How can a small protein cover a surface where greasy side chains lie right beside charged ones? That is the problem posed by this site on a DUF4145 domain-containing protein. Shielding nonpolar groups from water is generally favorable, but burying a charge without a partner is costly. Every structure and binding effect described here is computed, with none measured in the laboratory.

The target sequence: MDWLPEKSKWKEYEDVPTDIASAASEAYACFSINANRAAVLLARTTVEAIAKDKGVSSGNLKAKIDTMAEQNIITDQLKDEAHEIRFLGNDMAHGDLGTPVVESDASDILGFLDTLLDYVYQQPIAIQKRRELRQQRKARVE

The starting design, a 70-residue minibinder: EKYLYAKLSFEFEDDDGNKSYILRVYASPKDKEPLFYAIIHELPSGEYYLFIGDKYKEIDSKEADKLIKR

This is the structural model for those sequences.
């Protein structure tokens, strides 16, 4: 019995805290080699890490996601997406252990994770960089 | 005959007390790329399940500790 290792593919997350980015990157690496269960579990871990990074550390994951929305850390739409990540992770831990994690479900969950990271970390930095560029151009004119 | 090498990648506990251990499995300890991932689920009741892909089996705590390298 011989295996040839599949080349894993990493997704890099600019402007995301290192620990959070590492978990998300590992989730994509898992997905790229068909380790769908591991990818979903890492996505759930990443959501927990986001909550911790934003100072939302009390309660279960459901409460943490709801609190992030209540504090306007995430939008109501992103709250729904984060709950989809939580629901699939719960099915893996509490549901039928023999049920496969299908590729399309893992792909959807990683897409929700990307949207969450973009909103919470990447878009605020992009806006700040845009503001700084505008201020630099004003200074140059003067 | 080949031996496989497992390295703990992530360990976490969910809000219901389920613990998950994500293991990278390699052909050699020097390899950068894993052959596959294994998962150990530890239930609050003290049962352990080893997953490779979607197939699983129950393992005891001694076997789980060896894989996690406690």
């Amino acid at each position: 019995m011989d295996w040839l290792p599949e080349k894993s593919k990493w997704k890099e997350y600019e402007d995301v805290p290192t620990d959070i980015a590492s978990a998300a990157s590992e989730a994509y690496a898992c997905f790229s080699i068909n380790a769908n269960r591991a990818a979903v579990l890492l996505a759930r871990t990443t959501v927990e890490a986001i909550a911790k990074d934003k100072g939302v550390s009390s309660g279960n994951l459901k409460a943490k996601i709801d609190t992030m929305a209540e504090q306007n850390i995430i939008t109501d739409q992103l709250k729904d997406e984060a709950h989809e990540i939580r629901f699939l992770g719960n099915d893996m831990a509490h549901g039928d252990l023999g049920t496969p994690v299908v590729e399309s479900d893992a792909s959807d969950i990683l897409g929700f994770l990307d949207t969450l990271l973009d909103y919470v970390y990447q878009q605020p930095i992009a806006i700040q960089k845009r503001r700084e560029l505008r201020q630099q151009r004003k200074a140059r004119v003067e | 005959e080949k031996y496989l090498y497992a390295k703990l990648s992530f360990e976490f506990e969910d809000d219901d007390g389920n613990k998950s251990y994500i293991l990278r499995v390699y052909a050699s300890p020097k390899d950068k790329e894993p052959l596959f991932y294994a998962i150990i689920h530890e239930l609050p009741s003290g049962e352990y399940y080893l997953f490779i892909g979607d197939k699983y089996k129950e393992i005891d705590s001694k076997e789980a500790d060896k894989l996690i390298k406690r």

The binder lays its beta strands across target helices, where nonpolar Ala38, Leu41 and Leu42 sit near charged Glu26, Arg37 and Glu48. Each step makes one or two swaps in the current lead, the best design so far, and is judged against it.

What happens when binder Ile22 changes to Leu?

Ile22, on the second strand, rests against target Leu42. The swap is predicted to be neutral, and the starting design remains the current lead. Leucine keeps that contact and also reaches target Ala38. The two side chains share size and nonpolar character, which probably lets either serve here.

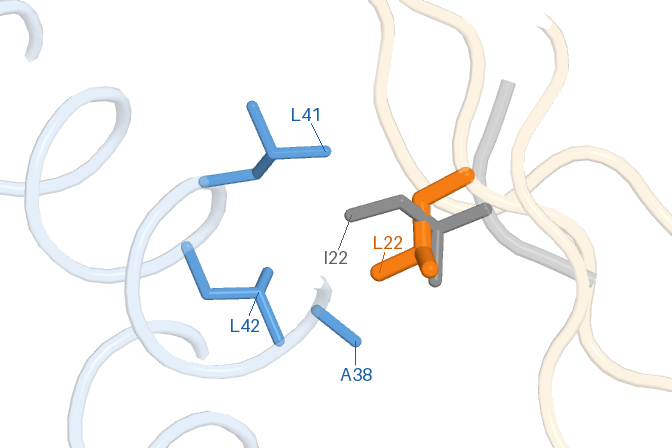
Binder Ile22 to Leu, with the old side chain in gray, the new one in orange, and target Ala38, Leu41 and Leu42 in blue. Dashes in these pictures mark polar contacts in a single prediction; the discussion ignores those that don't recur across predictions.

What about two binder loop swaps, Asp15 to Gly and Glu33 to Asp?

Asp15 touches target Asn60 and Leu61 and lies near another negative charge, target Glu48, while Glu33 has no lasting contact. Predicted binding is essentially unchanged, so neither swap is kept. Gly15 gives up the contacts, and Asp33 only grazes target Glu6 and Lys7. Relief from charge repulsion may offset the lost packing.

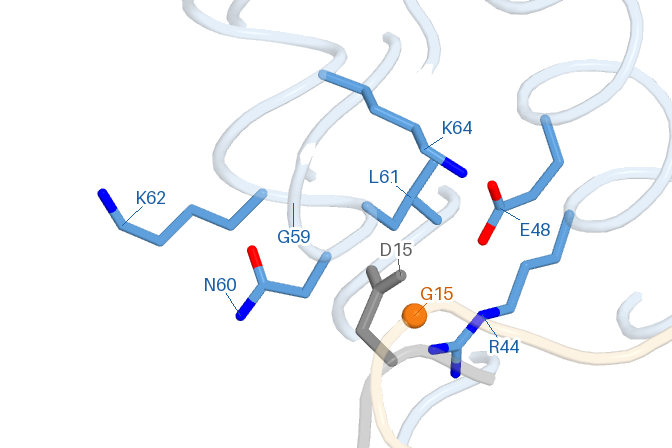
Binder Asp15 to Gly, near target Glu48, Asn60 and Leu61.

How does changing binder Ile39 to Val affect the complex?

Ile39, on the third strand, sits against target Arg37, Ala38 and Leu41. Valine is predicted to stabilize the complex, and this variant becomes the current lead. It touches the same residues, while binder His41 gains a hydrogen bond to target Arg37. Trimming one carbon may let the strand settle a little differently against the helix.

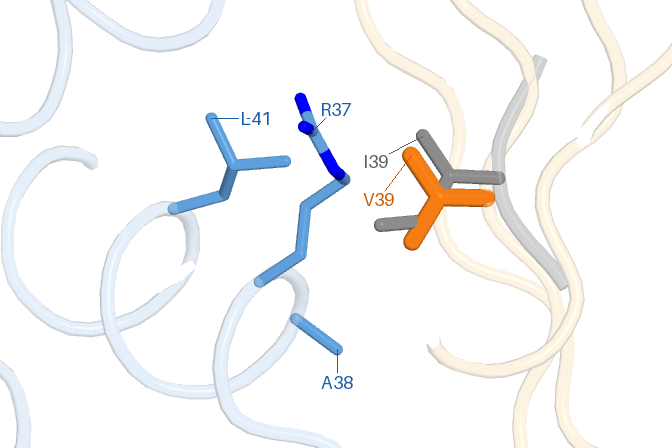
Binder Ile39 to Val, beside target Arg37, Ala38 and Leu41.

What follows from binder Ser20 to Tyr together with Val39 to Ile?

Ser20, on the second strand, touches target Leu41, and Val39 meets target Arg37, Ala38 and Leu41. Predicted binding is greatly improved, and both swaps are carried forward. Each position keeps its partners, although binder His41 loses its hydrogen bond and binder Asn18 leaves target Ala93. With isoleucine restored, Tyr20 is the only difference from the start, so it accounts for the gain over that design. Its ring probably covers target Leu41 more fully than serine can.

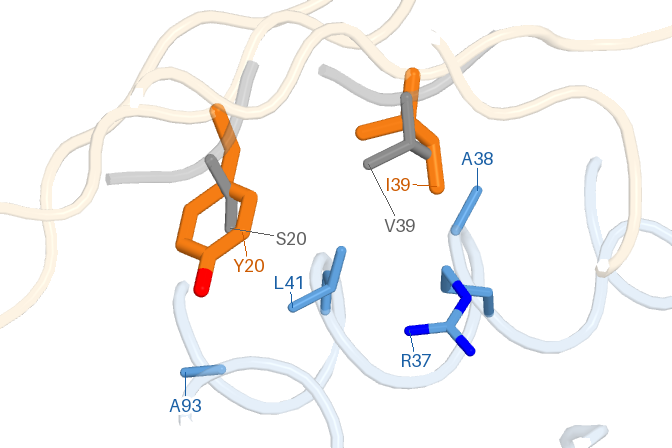
Binder Ser20 to Tyr and Val39 to Ile, with target Arg37, Ala38, Leu41 and Ala93.

How does the binder respond to Asp15 to Asn plus Arg24 to Ser?

Asp15, still near target Glu48 and Asn60, hydrogen-bonds to the backbone of target Leu61. Arg24, on the second strand, forms a salt bridge with target Glu26. The pair is predicted to be strongly deleterious and is dropped. The variant cannot be placed reliably on the target, so its contacts are unknown. Depriving target Glu26 of its positive partner is a plausible cause, but the two swaps cannot be separated.

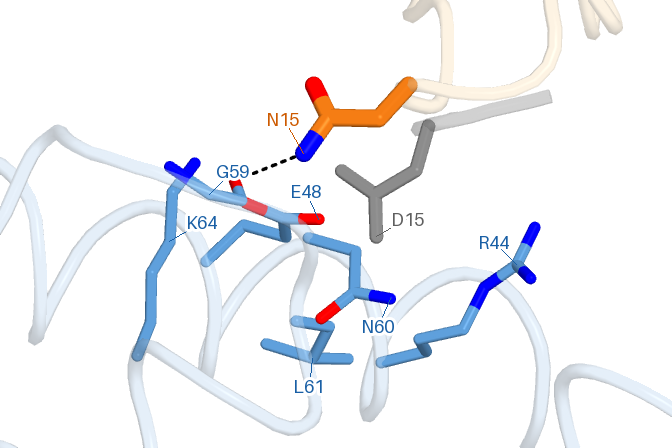
Binder Asp15 to Asn, near target Arg44, Glu48 and Leu61.

What do binder Phe12 to Ile and Tyr20 to Ser do together?

Phe12, on the first strand, covers target Leu41 and Thr45, and Tyr20 leans on the same leucine. This variant is expected to be a weaker binder, so the current lead stays. Ile12 reaches only target Leu41, which Ser20 hardly brushes. Removing both rings likely leaves that leucine poorly covered.

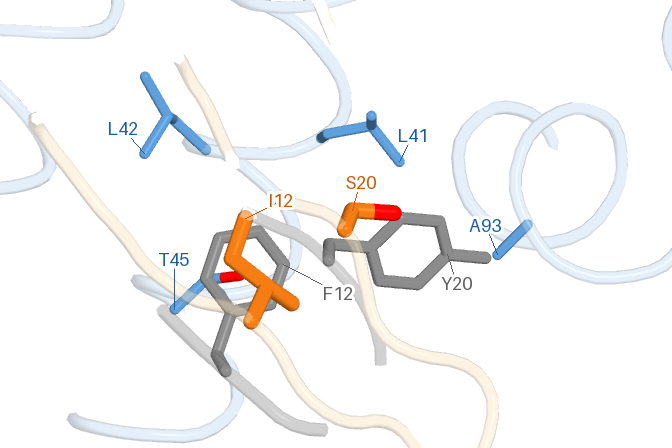
Binder Phe12 to Ile and Tyr20 to Ser, around target Leu41, Leu42 and Thr45.

What does an added hydroxyl do, in binder Phe10 to Tyr?

Phe10, on the first strand, nestles among target Ser22, Ala23, Glu26 and Leu42. Predicted binding is reduced, and phenylalanine stays. Tyrosine retains target Ala23 and Leu42 but loses the others and makes no hydrogen bond to the target. Its hydroxyl may be giving up water without finding a partner in return.

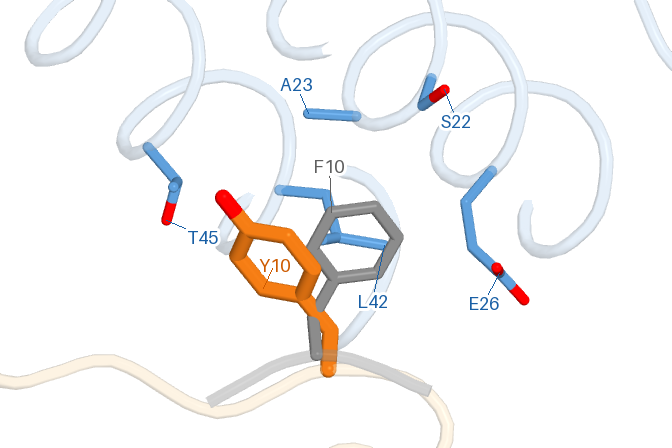
Binder Phe10 to Tyr, among target Ser22, Ala23, Glu26 and Leu42.

And binder Phe10 to Met, combined with Tyr37 to Phe?

Phe10 has the contacts just described. Tyr37, on the third strand, hydrogen-bonds to target Glu26 and lies along target Cys30, Ile33 and Ala35. The combination is predicted to destabilize the complex and is set aside. Met10 no longer touches target Glu26, while Phe37 loses the hydrogen bond but adds target Ala29. A flexible chain may fill the space at position 10 less well than a ring, though either swap could contribute.

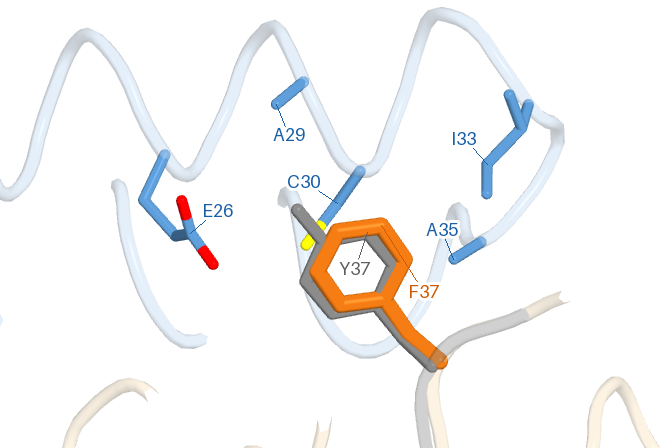
Binder Tyr37 to Phe, with target Glu26, Ala29, Cys30 and Ile33.

What comes of binder Glu13 to Lys with Tyr20 to Ser?

Glu13, on the first strand, has no regular partner on the target, whereas Tyr20 covers target Leu41. Predicted binding is sharply reduced, and neither swap is adopted. Neither new side chain holds a contact with the target. The loss fits the value of Tyr20 seen earlier, although the charge reversal may add its own cost.

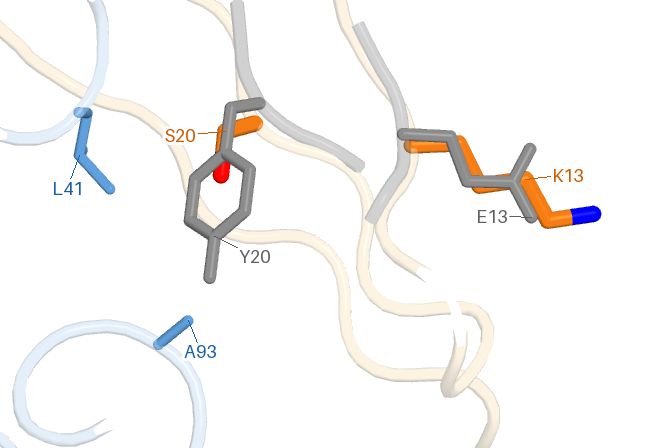
Binder Tyr20 to Ser and Glu13 to Lys, with target Leu41 and Ala93.

How do binder Asp15 to Leu and Pro34 to Val fare?

Both sit in loops, with Asp15 engaging target Asn60 and Leu61 and Pro34 just skimming target Ile33. The step is predicted to be deleterious, leaving the current lead in place. Val34 rests on target Ile33, and Leu15 touches only target Asn60, without the backbone hydrogen bond. Losing that bond, or the stiffness of proline, may outweigh any relief from repulsion by target Glu48.

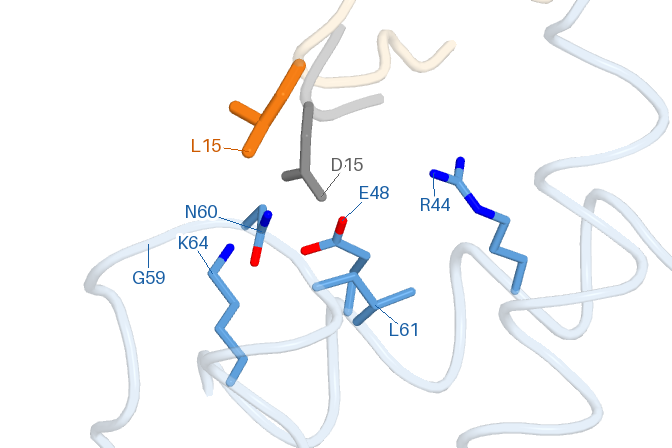
Binder Asp15 to Leu, near target Glu48, Asn60 and Leu61.

What is the effect of binder Tyr20 to Trp?

The tyrosine's partner is target Leu41. The tryptophan variant is expected to be a much weaker binder and is not kept. Trp20 still meets that leucine and extends to target Met92 and Ala93, while binder Tyr37 loses target Ala35. These contacts do not readily explain so large a loss, though the bulkier ring may disturb how the sheet sits.

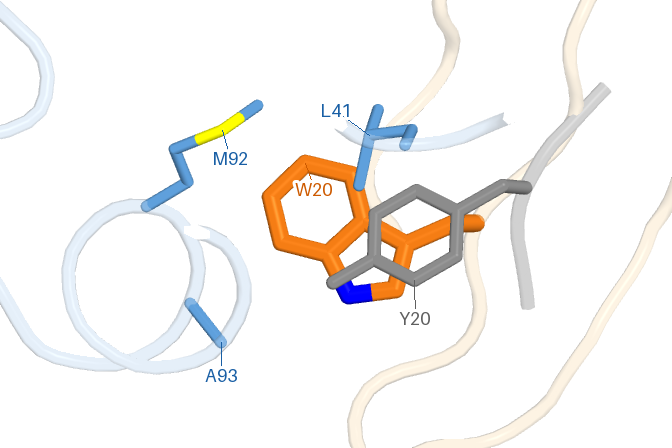
Binder Tyr20 to Trp, beside target Leu41, Met92 and Ala93.

Where do binder Tyr37 to Gln and Phe51 to Leu take the design?

Tyr37 spans target Glu26, Cys30, Ile33 and Ala35, and Phe51, on the fourth strand, contacts target Arg37 and Leu97. The swaps are predicted to destabilize the complex severely and are discarded. Gln37 still hydrogen-bonds to target Glu26 but trades target Ile33 and Ala35 for Trp10 and Ala29. Leu51 scarcely reaches target Leu97, and the whole binder shifts. One or both rings probably help seat the sheet.

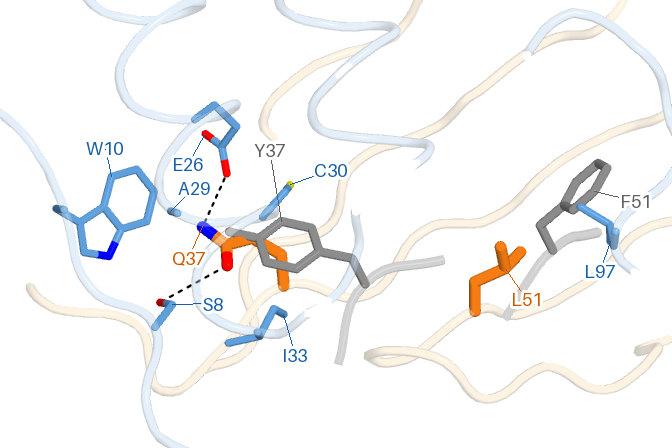
Binder Tyr37 to Gln and Phe51 to Leu, with target Trp10, Glu26, Ile33 and Leu97.

What if binder Phe12 to Ile is paired with Tyr37 to Phe?

Phe12 lies on target Leu41 and Thr45, and Tyr37 bonds to target Glu26 while covering target Cys30, Ile33 and Ala35. The pair is predicted to be beneficial, and both swaps enter the current lead. Ile12 keeps both partners this time. Phe37 gives up the hydrogen bond but adds target Trp10 and Ala29. Elsewhere, binder Arg24 reaches target Trp10, binder Asp15 forms a salt bridge with target Arg44, and binder Glu33 hydrogen-bonds to target Ser8.

Broader packing and these polar links may more than repay the lost bond. Neither swap is tested alone, and each appears earlier in a losing pair, which shows why a double swap cannot settle the worth of its parts.

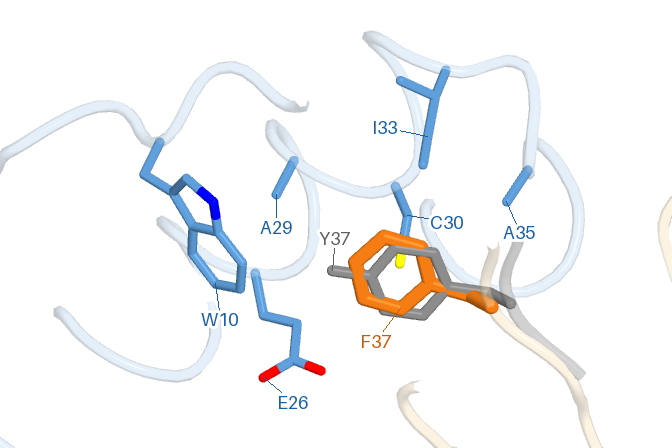
Binder Tyr37 to Phe, among target Trp10, Glu26, Ala29, Cys30 and Ile33.

How does binder Ile39 to Trp turn out?

Ile39 sits against target Arg37, Ala38 and Leu41. Predicted binding is greatly reduced, so isoleucine remains. No dependable bound arrangement emerges for the variant. Since valine and isoleucine both fit, tryptophan is probably too large for the gap between strand and helix.

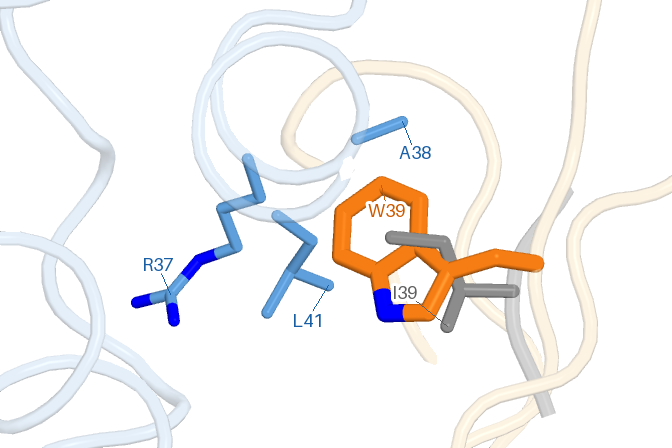
Binder Ile39 to Trp, beside target Arg37, Ala38 and Leu41.

What do two positive charges bring, through binder Ser9 to Arg and Phe10 to Lys?

Ser9, on the first strand, hydrogen-bonds to target Glu26, and Phe10 touches target Ser22, Ala23, Glu26 and Leu42. A far weaker binder is expected, and the current lead stands. Arg9 forms a salt bridge with target Glu26, but Lys10 makes only glancing contact with target Leu42 and Thr45. Binder Arg24 and Phe37 also lose target Trp10. The new charge pair apparently cannot make up for the lost nonpolar packing.

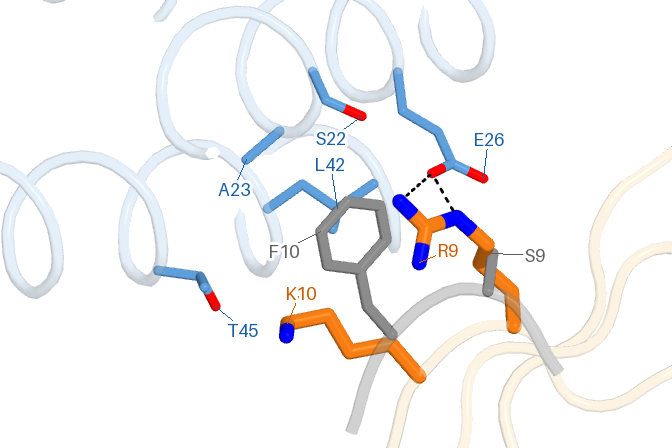
Binder Ser9 to Arg and Phe10 to Lys, near target Ala23, Glu26 and Leu42.

What about binder Ile22 to Met?

In the current lead, Ile22 touches target Ala38 and Leu42. Methionine is predicted to be highly deleterious and is not taken forward. The modelled complex is too uncertain to show contacts. As leucine is tolerated in the starting design, this spot may prefer a compact, branched side chain to a longer, flexible one.

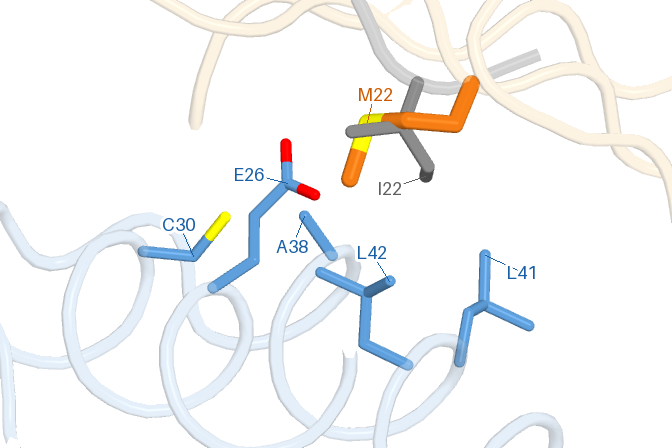
Binder Ile22 to Met, with target Ala38, Leu41 and Leu42.

How does binder Phe10 to Tyr behave alongside its Ile12 and Phe37?

Phe10 still contacts target Ser22, Ala23, Glu26 and Leu42. Here the swap is predicted to be neutral, and phenylalanine is retained. Tyr10 now hydrogen-bonds to the backbone of target Ser22 and Ala23 while staying against target Glu26 and Leu42. Having partners may cancel the cost that the hydroxyl seems to carry in the earlier background.

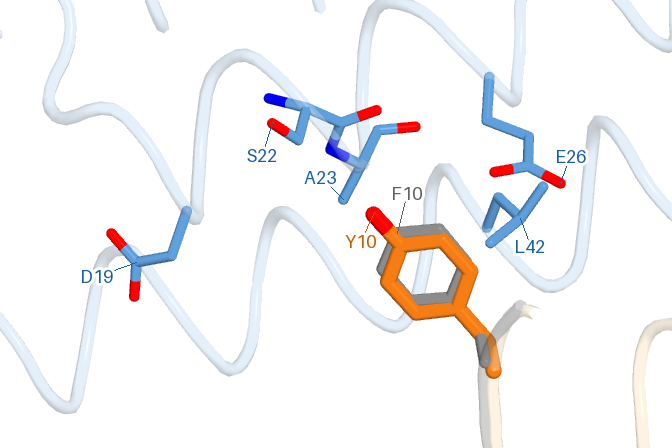
Binder Phe10 to Tyr, beside target Ser22, Ala23, Glu26 and Leu42.

Which design ranks highest overall?

It is the one carrying Phe12 to Ile, Ser20 to Tyr and Tyr37 to Phe. It is expected to be a much stronger binder than the start, and its interface is modelled with confidence.

Its sequence: EKYLYAKLSFEIEDDDGNKYYILRVYASPKDKEPLFFAIIHELPSGEYYLFIGDKYKEIDSKEADKLIKR

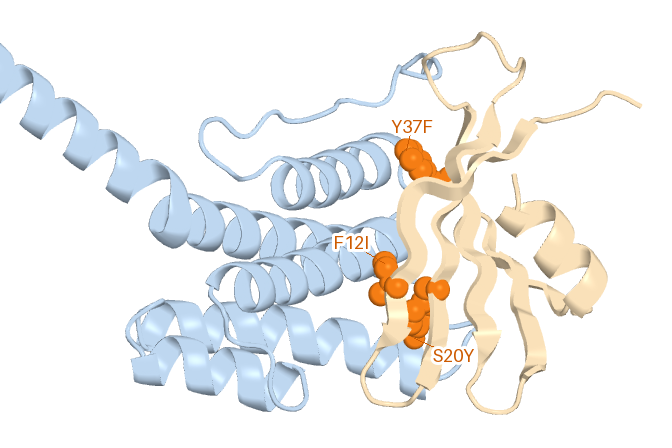
The whole final complex, with the target in pale blue, the binder in pale orange, and the side chains that differ from the start as orange spheres.

So what does this target want from a binder?

The predictions favor closely fitted nonpolar cover for the target's helices. On the binder, that means Tyr20 and Ile12 over target Leu41, Phe10 against target Ala23 and Leu42, and Phe37 among target Trp10, Ala29 and Cys30. Around target Ala38 they favor compact, branched side chains: isoleucine or leucine at binder position 22, and isoleucine or valine at 39.

The best design also gives nearby polar groups partners, with binder Ser9 and Arg24 meeting target Glu26, and binder Asp15 meeting target Arg44 and the Leu61 backbone. Binder Tyr49, Phe51 and Tyr56 cover target Leu97. None of these six binder positions is tested alone, so their individual worth is less certain.

The predictions disfavor tryptophan at binder positions 20 and 39 and methionine at 22, along with the paired swaps that remove the rings at 10, 20, or 37 and 51. At this site, they reward a side chain that fits its space more reliably than one that simply adds contacts.